The starting design was a 94-residue minibinder set against an NAD(P)H-binding protein from Salinibacter.

Target: MQSSLRRGAGGGTGWDKTILVDLWGAERAVHACEEKEIDRFVMISSRGAGDPESRQGPIKPYIVAKHVADRTLQRSSLDETILRPTRLTDAEGTGRVAAYVDTDPDAGDPIPRADVAQAVVECLGRNATIGHAITLYGGDTPIGEALRPSG

Starting design: MDEELAALLFEELSRPDADGFPVGVGSGFVTYVMLRYDPETGEPRAVAVFEAFFENGEVEVRVYPMPDASEEELEEVTEVFEEALEEAREEARR

Predicted structure:
């Protein structure tokens, strides 16, 4: 029962389906938006997806898949925002985050799922976030303030 | 109202007891991956991608099952998705 084969093998692994879901999901989302003439889309990616080459170990295939999904959306005609949260928790939302626009600092606190969801909603109403990738950690800044225009 | 419904559905699907993986949200649009877990290994497995479109307060749901999803798995994840949708509609009425 050697699970290390997942890193070097294809077919039948969780990574095959994750790659299919993440990469195909981004393509499908772009197609759906174009079909319905929906211009605005906020996608949830992952911390580290902006620089997948810096990643090591078993998470790297996930980060590479997220990177490619991000690029697919970024190359589309959509008014897109990409959120790159760190490890999600099931804790109750606080309404506060630490946000880093177009940067990917290494290290930060896990973030409640509810706060990521609120950040998505905030981005939908904020044209200033269009075209940006925003790394999210748990933090102490109100979400609306943290997602300030990048200028 | 369509944008609010999409955001509320997304928030419902982001709750801890929803077995899923968010893809993203557009204006009046949600796309989400529903999961199940292998009962012996605990490994997550994608069952289907759900796309929900809101127009004039009505919803269109499209389901794209993974090739190896069983009918039972599809019924289970559809029920979870529909409960989240109903909760979002209840919240929007407030």
């Amino acid at each position: 029962m050697q699970s290390s084969l997942r890193r070097g093998a294809g077919g039948g692994t969780g990574w095959d389906k994750t790659i299919l879901v993440d990469l195909w999901g981004a393509e499908r989302a772009v197609h759906a938006c174009e079909e319905k003439e929906i211009d605005r889309f906020v996608m949830i990616s992952s911390r580290g997806a902006g620089d997948p080459e810096s990643r090591q170990g078993p998470i790297k295939p996930y980060i590479v898949a997220k990177h490619v999904a991000d690029r697919t959306l970024q190359r589309s005609s959509l008014d897109e925002t990409i959120l790159r949260p760190t490890r999600l928790t099931d804790a109750e939302g606080t309404g506060r985050v630490a946000a880093y626009v177009d940067t990917d600092p290494d290290a930060g606190d896990p973030i409640p799922r509810a706060d990521v969801a609120q950040a998505v909603v905030e981005c939908l109403g904020r044209n200033a976030t269009i075209g940006h990738a925003i790394t999210l950690y748990g933090g102490d800044t109100p979400i609306g303030e943290a997602l300030r225009p990048s200028g | 109202m369509d944008e609010e419904l999409a955001a509320l559905l997304f928030e419902e699907l982001s709750r801890p007891d929803a077995d899923g993986f968010p893809v993203g949200v557009g204006s009046g649009f949600v796309t989400y991956v529903m999961l199940r877990y292998d009962p012996e290994t605990g490994e997550p497995r994608a069952v289907a991608v759900f796309e929900a479109f809101f127009e004039n307060g009505e919803v269109e749901v499209r389901v794209y099952p993974m090739p190896d999803a069983s009918e039972e798995e599809l019924e289970e994840v559809t029920e979870v998705f529909e409960e989240a949708l109903e909760e979002a509609r209840e919240e929007a009425r407030r």

The binder's first strand paired with a target strand, with backbone hydrogen bonds from binder Val23, Val25 and Ser27 to target Ile44, Val42 and Arg40. On one side, the binder's first helix rested on target Ala117, Val120 and Val121. On the other, its sheet covered the target helix bearing Arg28, Ala32 and Lys36. All structures and outcomes here were computed, and no affinity was measured. Each design was made from the best one so far, called the incumbent.

## Design 1: S27E and E51V

According to the prediction, the variant with S27E and E51V bound far worse than the incumbent. The binder's loop residue 27 lost its backbone hydrogen bond to target Arg40, and its strand residue 51 lost a salt bridge to target Arg28. The pose shifted, and binder Phe10 left target Val120. Either change could have been responsible.

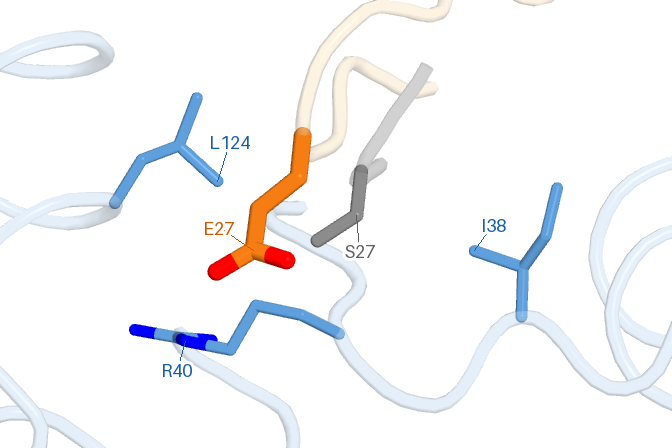
S27E near target Ile38, Arg40 and Leu124, with the old side chain gray, the new one orange and target residues blue. Dashes in these pictures mark polar contacts in a single prediction; some don't hold up in repeat predictions, and the text doesn't count them.

## Design 2: G24V

When G24V was introduced, predicted binding declined sharply. Binder Gly24, in the pairing strand, had just grazed target Phe41 through Ile44. With valine there was no reliable pose, suggesting that the close backbone approach left no room for a branched side chain.

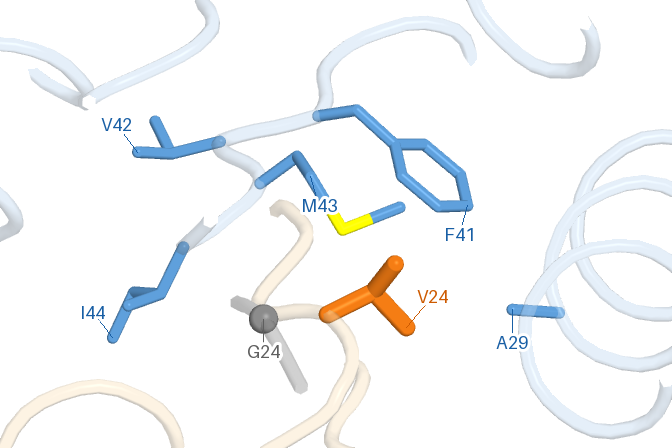
G24V with target Ala29 and Phe41 through Ile44.

## Design 3: G26E

Modelling placed G26E below the incumbent. Binder Gly26, further along that strand, had lain lightly against target Ile38, Arg40, Phe41 and Leu124. Glutamate instead met target Leu5 in a different pose, probably because a long, charged side chain did not fit the original, largely nonpolar site.

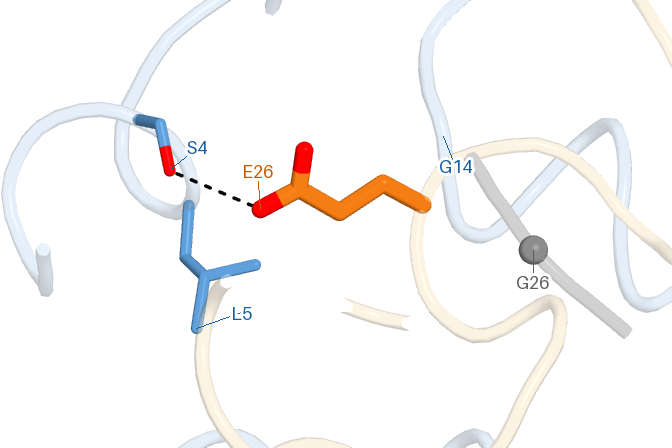
G26E with target Ser4, Leu5 and Gly14, the old binder overlaid on the new pose.

## Design 4: V25G

The V25G variant's expected affinity was much lower than the incumbent's. Binder Val25 had hydrogen-bonded to the backbone of target Val42 while its side chain rested on target Val120 and Leu124. Glycine gave no convincing pose. It removes that hydrophobic contact and may also have loosened the strand.

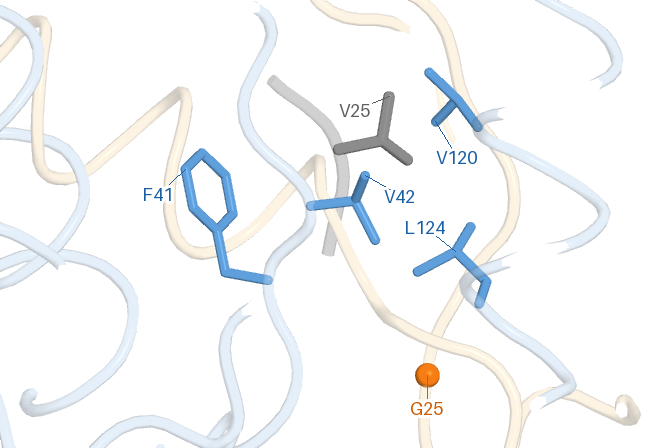
V25G overlaid on the earlier pose, with target Val42, Val120 and Leu124.

## Design 5: F53L

The F53L variant was predicted to bind far worse. From the binder's third strand, Phe53 had covered target Ala32 and Lys36. Leucine yielded no dependable pose, so hydrophobicity alone seemed insufficient; the ring's breadth probably mattered.

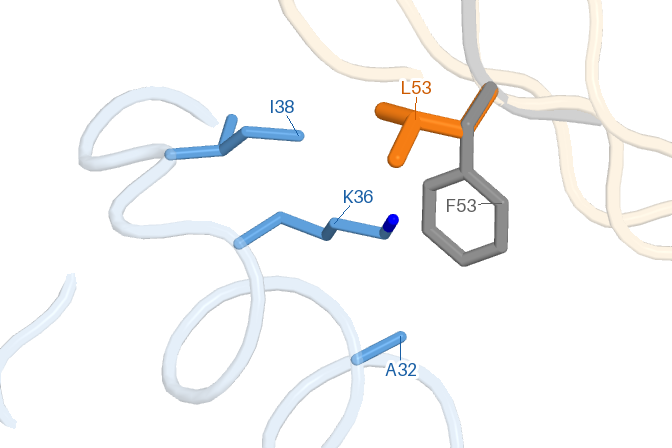
F53L overlaid on the earlier pose, with target Ala32, Lys36 and Ile38.

## Design 6: E51Q

With E51Q, computed binding fell steeply. Glutamine keeps the reach of binder Glu51 but lacks the charge behind its salt bridge to target Arg28. No reliable pose emerged, which pointed to a role for that charge.

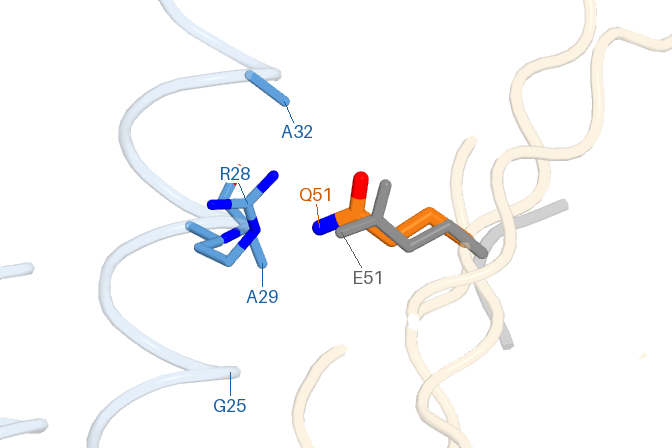
E51Q with target Gly25, Arg28, Ala29 and Ala32.

## Design 7: T31E

The prediction put T31E above the incumbent, and the change was carried forward. In the binder's second strand, Thr31 had touched target Phe41, whereas glutamate lay against target Ala29. Its length may have suited the helix surface, but it formed no salt bridge with nearby target Arg28, and the contacts did not fully explain the gain.

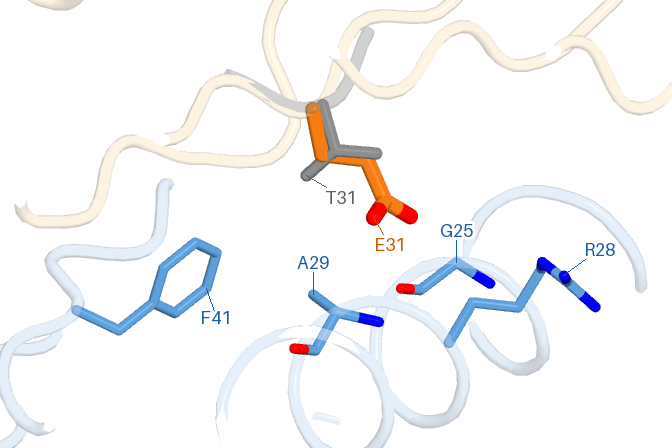
T31E with target Gly25, Arg28, Ala29 and Phe41.

## Design 8: V25E

Modelled affinity was much lower with V25E. Binder Val25 had still paired with target Val42 and leaned on target Val120, while glutamate gave no credible pose. Burying a charge there would be costly. Together with the glycine result, this suggested a need for a nonpolar side chain.

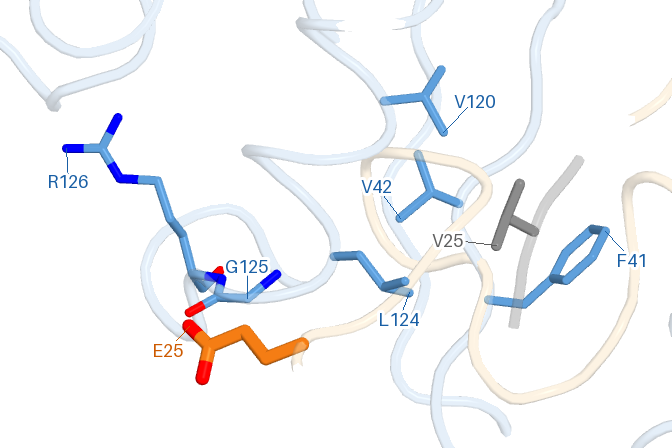
V25E overlaid on the earlier pose, with target Val42, Val120, Leu124 and Arg126.

## Design 9: G24F and M66E

According to the prediction, the variant with G24F and M66E bound far worse. Binder Gly24 had skimmed target Phe41 through Met43, and the binder's loop residue Met66 had rested on target Leu20 and Val21. No reliable pose remained. Crowding at position 24 would match the valine result, but placing a charge on a hydrophobic patch could also have contributed.

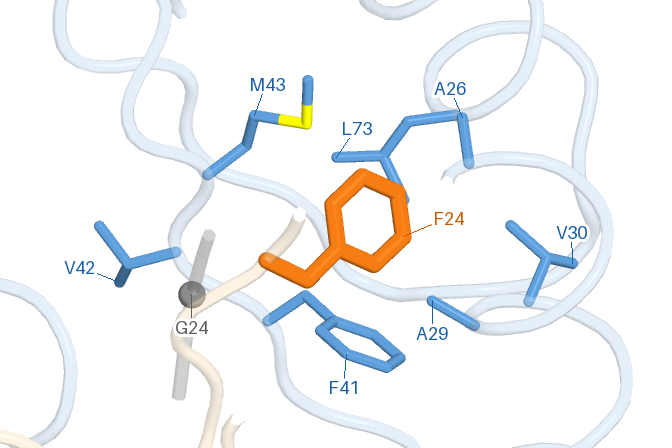
G24F with target Ala26, Ala29, Val30 and Phe41 through Met43.

## Design 10: V25G

When V25G was tried again, now alongside Glu31, predicted binding again dropped sharply. No convincing pose formed without binder Val25, which had contacted target Val42 and Val120. The gain at position 31 apparently could not make up for the missing side chain.

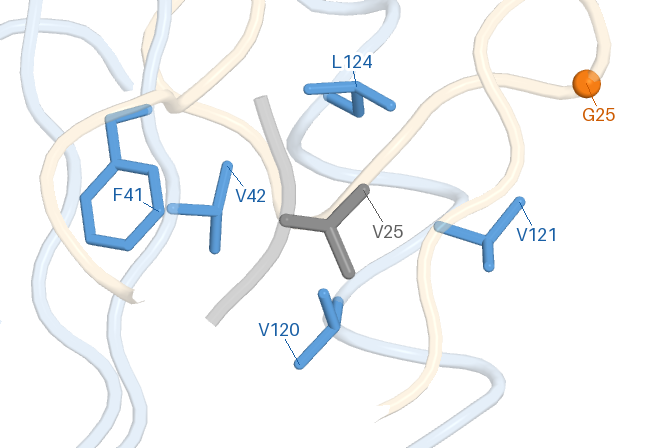
V25G overlaid on the earlier pose, with target Val42, Val120, Val121 and Leu124.

## Design 11: F29R and E43D

Modelling placed F29R with E43D far below the incumbent. Binder Phe29, in the second strand, had sat among target Ala29, Ala32, Cys33, Ile38 and Phe41, while binder Glu43 had no lasting contact in the incumbent. The variant had no dependable pose. Arginine in that hydrophobic pocket was the likelier cause, though it was not tested alone.

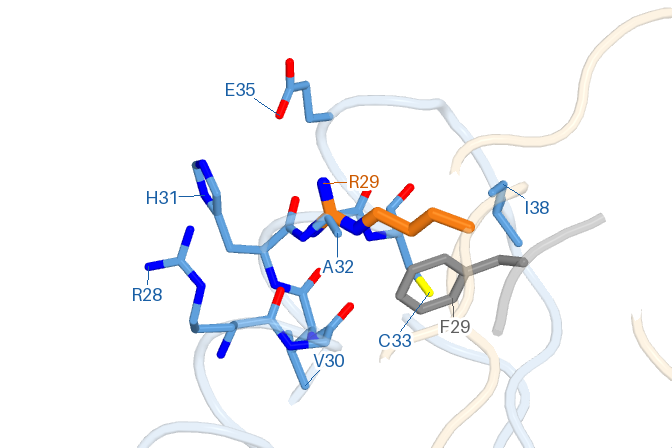
F29R overlaid on the earlier pose, with target Ala29, Ala32, Cys33 and Ile38.

## Design 12: E51I

The E51I variant's expected affinity was lower. In this incumbent, binder Glu51 only brushed target Arg28, Ala29 and Ala32. Isoleucine pressed against that arginine, but binder Phe29 lost target Ala32, binder Glu31 lost target Ala29, and binder Arg45 approached the like-charged target Lys17. The new nonpolar contact apparently did not repay the lost charge and disturbed neighbors.

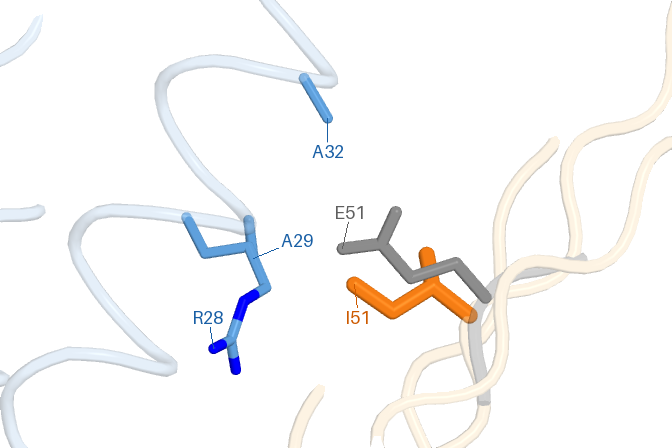
E51I with target Arg28, Ala29 and Ala32.

## Design 13: F29V

The F29V variant was predicted to bind worse. Valine kept the binder's hold on target Ile38 and Phe41 but no longer reached target Ala29, Ala32 or Cys33. Small contacts appeared elsewhere, while binder Val25 left target Val120. Valine seemed too short to span the pocket.

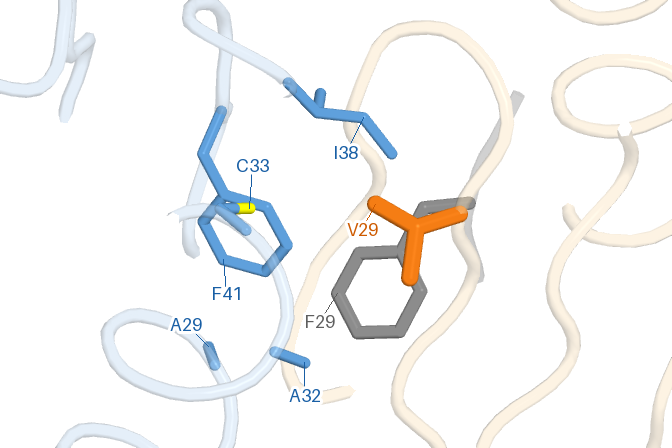
F29V with target Ala29, Ala32, Cys33, Ile38 and Phe41.

## Design 14: V49I

When V49I was introduced, predicted binding improved, and this design became the incumbent. Binder Val49, in the third strand, had made no persistent contact, but isoleucine reached target Trp24. Binder Met66 also met that tryptophan, and binder Glu31 settled against target Arg28. The added hydrophobic contact plausibly outweighed binder Arg62 drawing near the same arginine.

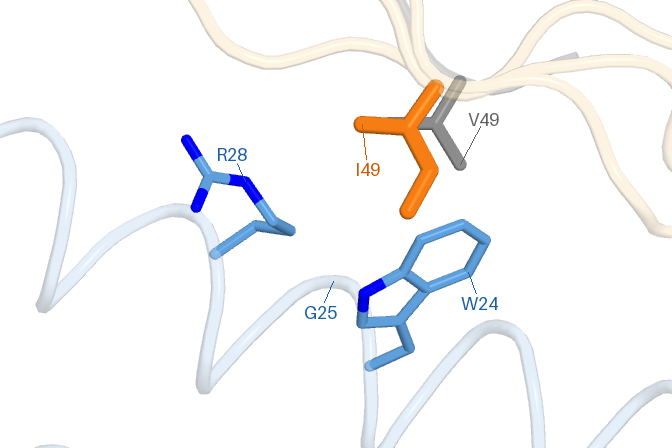
V49I with target Trp24, Gly25 and Arg28.

## Design 15: E51D

The computation put E51D far below the incumbent, in which binder Glu51 again formed a salt bridge with target Arg28. The shorter aspartate hardly touched it. Binder Glu31 also lost a hydrogen bond to the backbone of target Ala29, and binder Ala7 left target Val121. Considered with glutamine and isoleucine, this suggested that both charge and reach mattered.

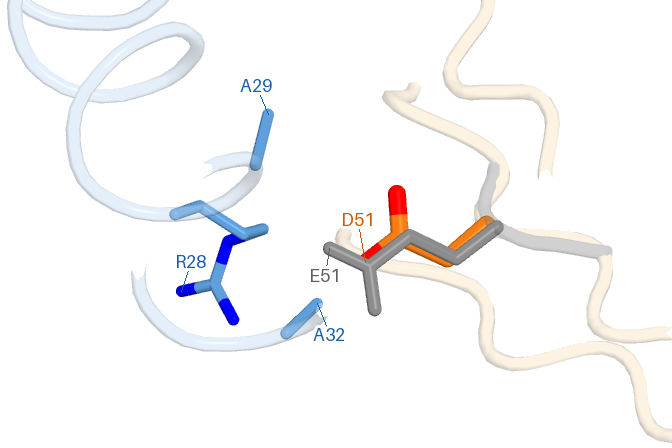
E51D with target Arg28, Ala29 and Ala32.

## Design 16: E3V and P44E

Predicted affinity was higher with E3V and P44E, and both were kept. Neither binder position had held a steady contact. Val3, in the binder's first helix, now grazed target Leu124, and Glu44, in its third strand, grazed target Met1 and Leu5. Binder Ala46 gained contact with target Val21. These light touches explained little, and neither change could be credited separately.

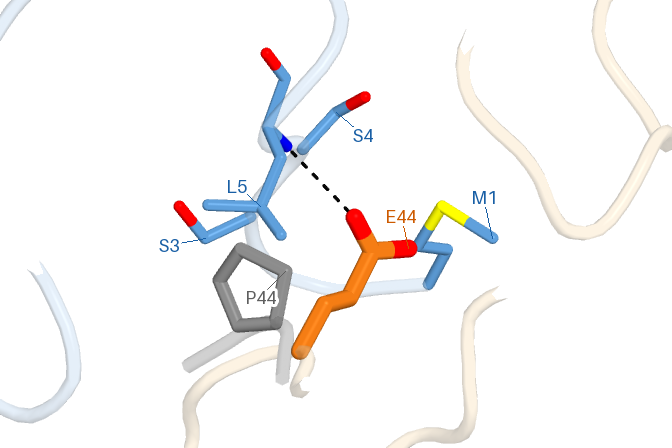
P44E with target Met1, Ser3, Ser4 and Leu5.

## Design 17: G26M and F29Y

The variant with G26M and F29Y was predicted to bind far worse. Binder Gly26 had lain close to target Arg40, Phe41 and Leu124, and binder Phe29 had filled the neighboring pocket. No reliable pose remained. Methionine may have crowded the paired strands, or tyrosine may have buried an unpartnered hydroxyl; the two effects could not be separated.

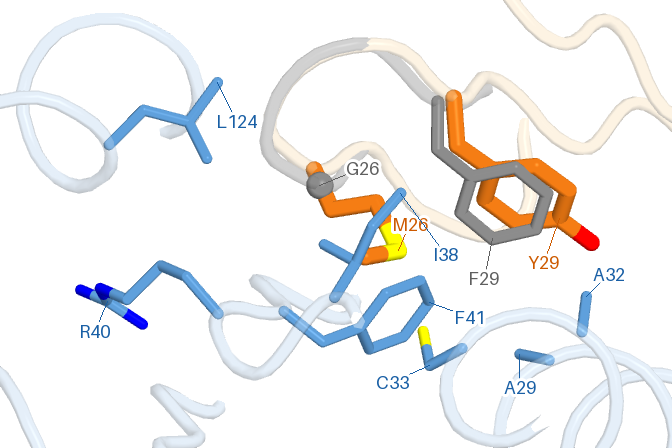
F29Y and G26M with target Ala29, Ala32, Cys33, Ile38, Arg40, Phe41 and Leu124.

## What the target wanted

Design 16 was the best overall, carrying E3V, T31E, P44E and V49I. It had a confidently modelled interface and was predicted to bind far better than the starting design.

Final design: MDVELAALLFEELSRPDADGFPVGVGSGFVEYVMLRYDPETGEERAVAIFEAFFENGEVEVRVYPMPDASEEELEEVTEVFEEALEEAREEARR

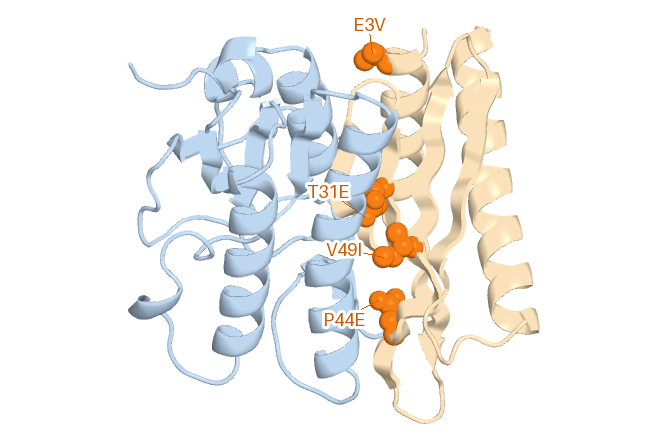
The final complex, with the target pale blue, the binder pale orange and side chains that differ from the start shown as orange spheres.

The predictions favored a binder strand paired closely with target Arg40 through Ile44, with glycine at binder positions 24 and 26 and valine between them facing target Val120 and Leu124. Around it, they favored phenylalanine at binder position 29 for the pocket between target Ala29 and Phe41, another at 53 over target Ala32 and Lys36, and isoleucine at 49 to reach target Trp24. Glutamate was preferred at binder position 51, opposite target Arg28, and at 31, against target Ala29. Binder Phe10 and the salt bridges from binder Glu60, Arg62 and Asp68 were present in both the starting and final designs, but were never tested.

The predictions argued against adding bulk at the two glycines, removing or charging the side chain of binder Val25, shrinking the phenylalanines at 29 and 53, or giving up the charge or length of Glu51. The modelled gains came from changes that left those positions intact.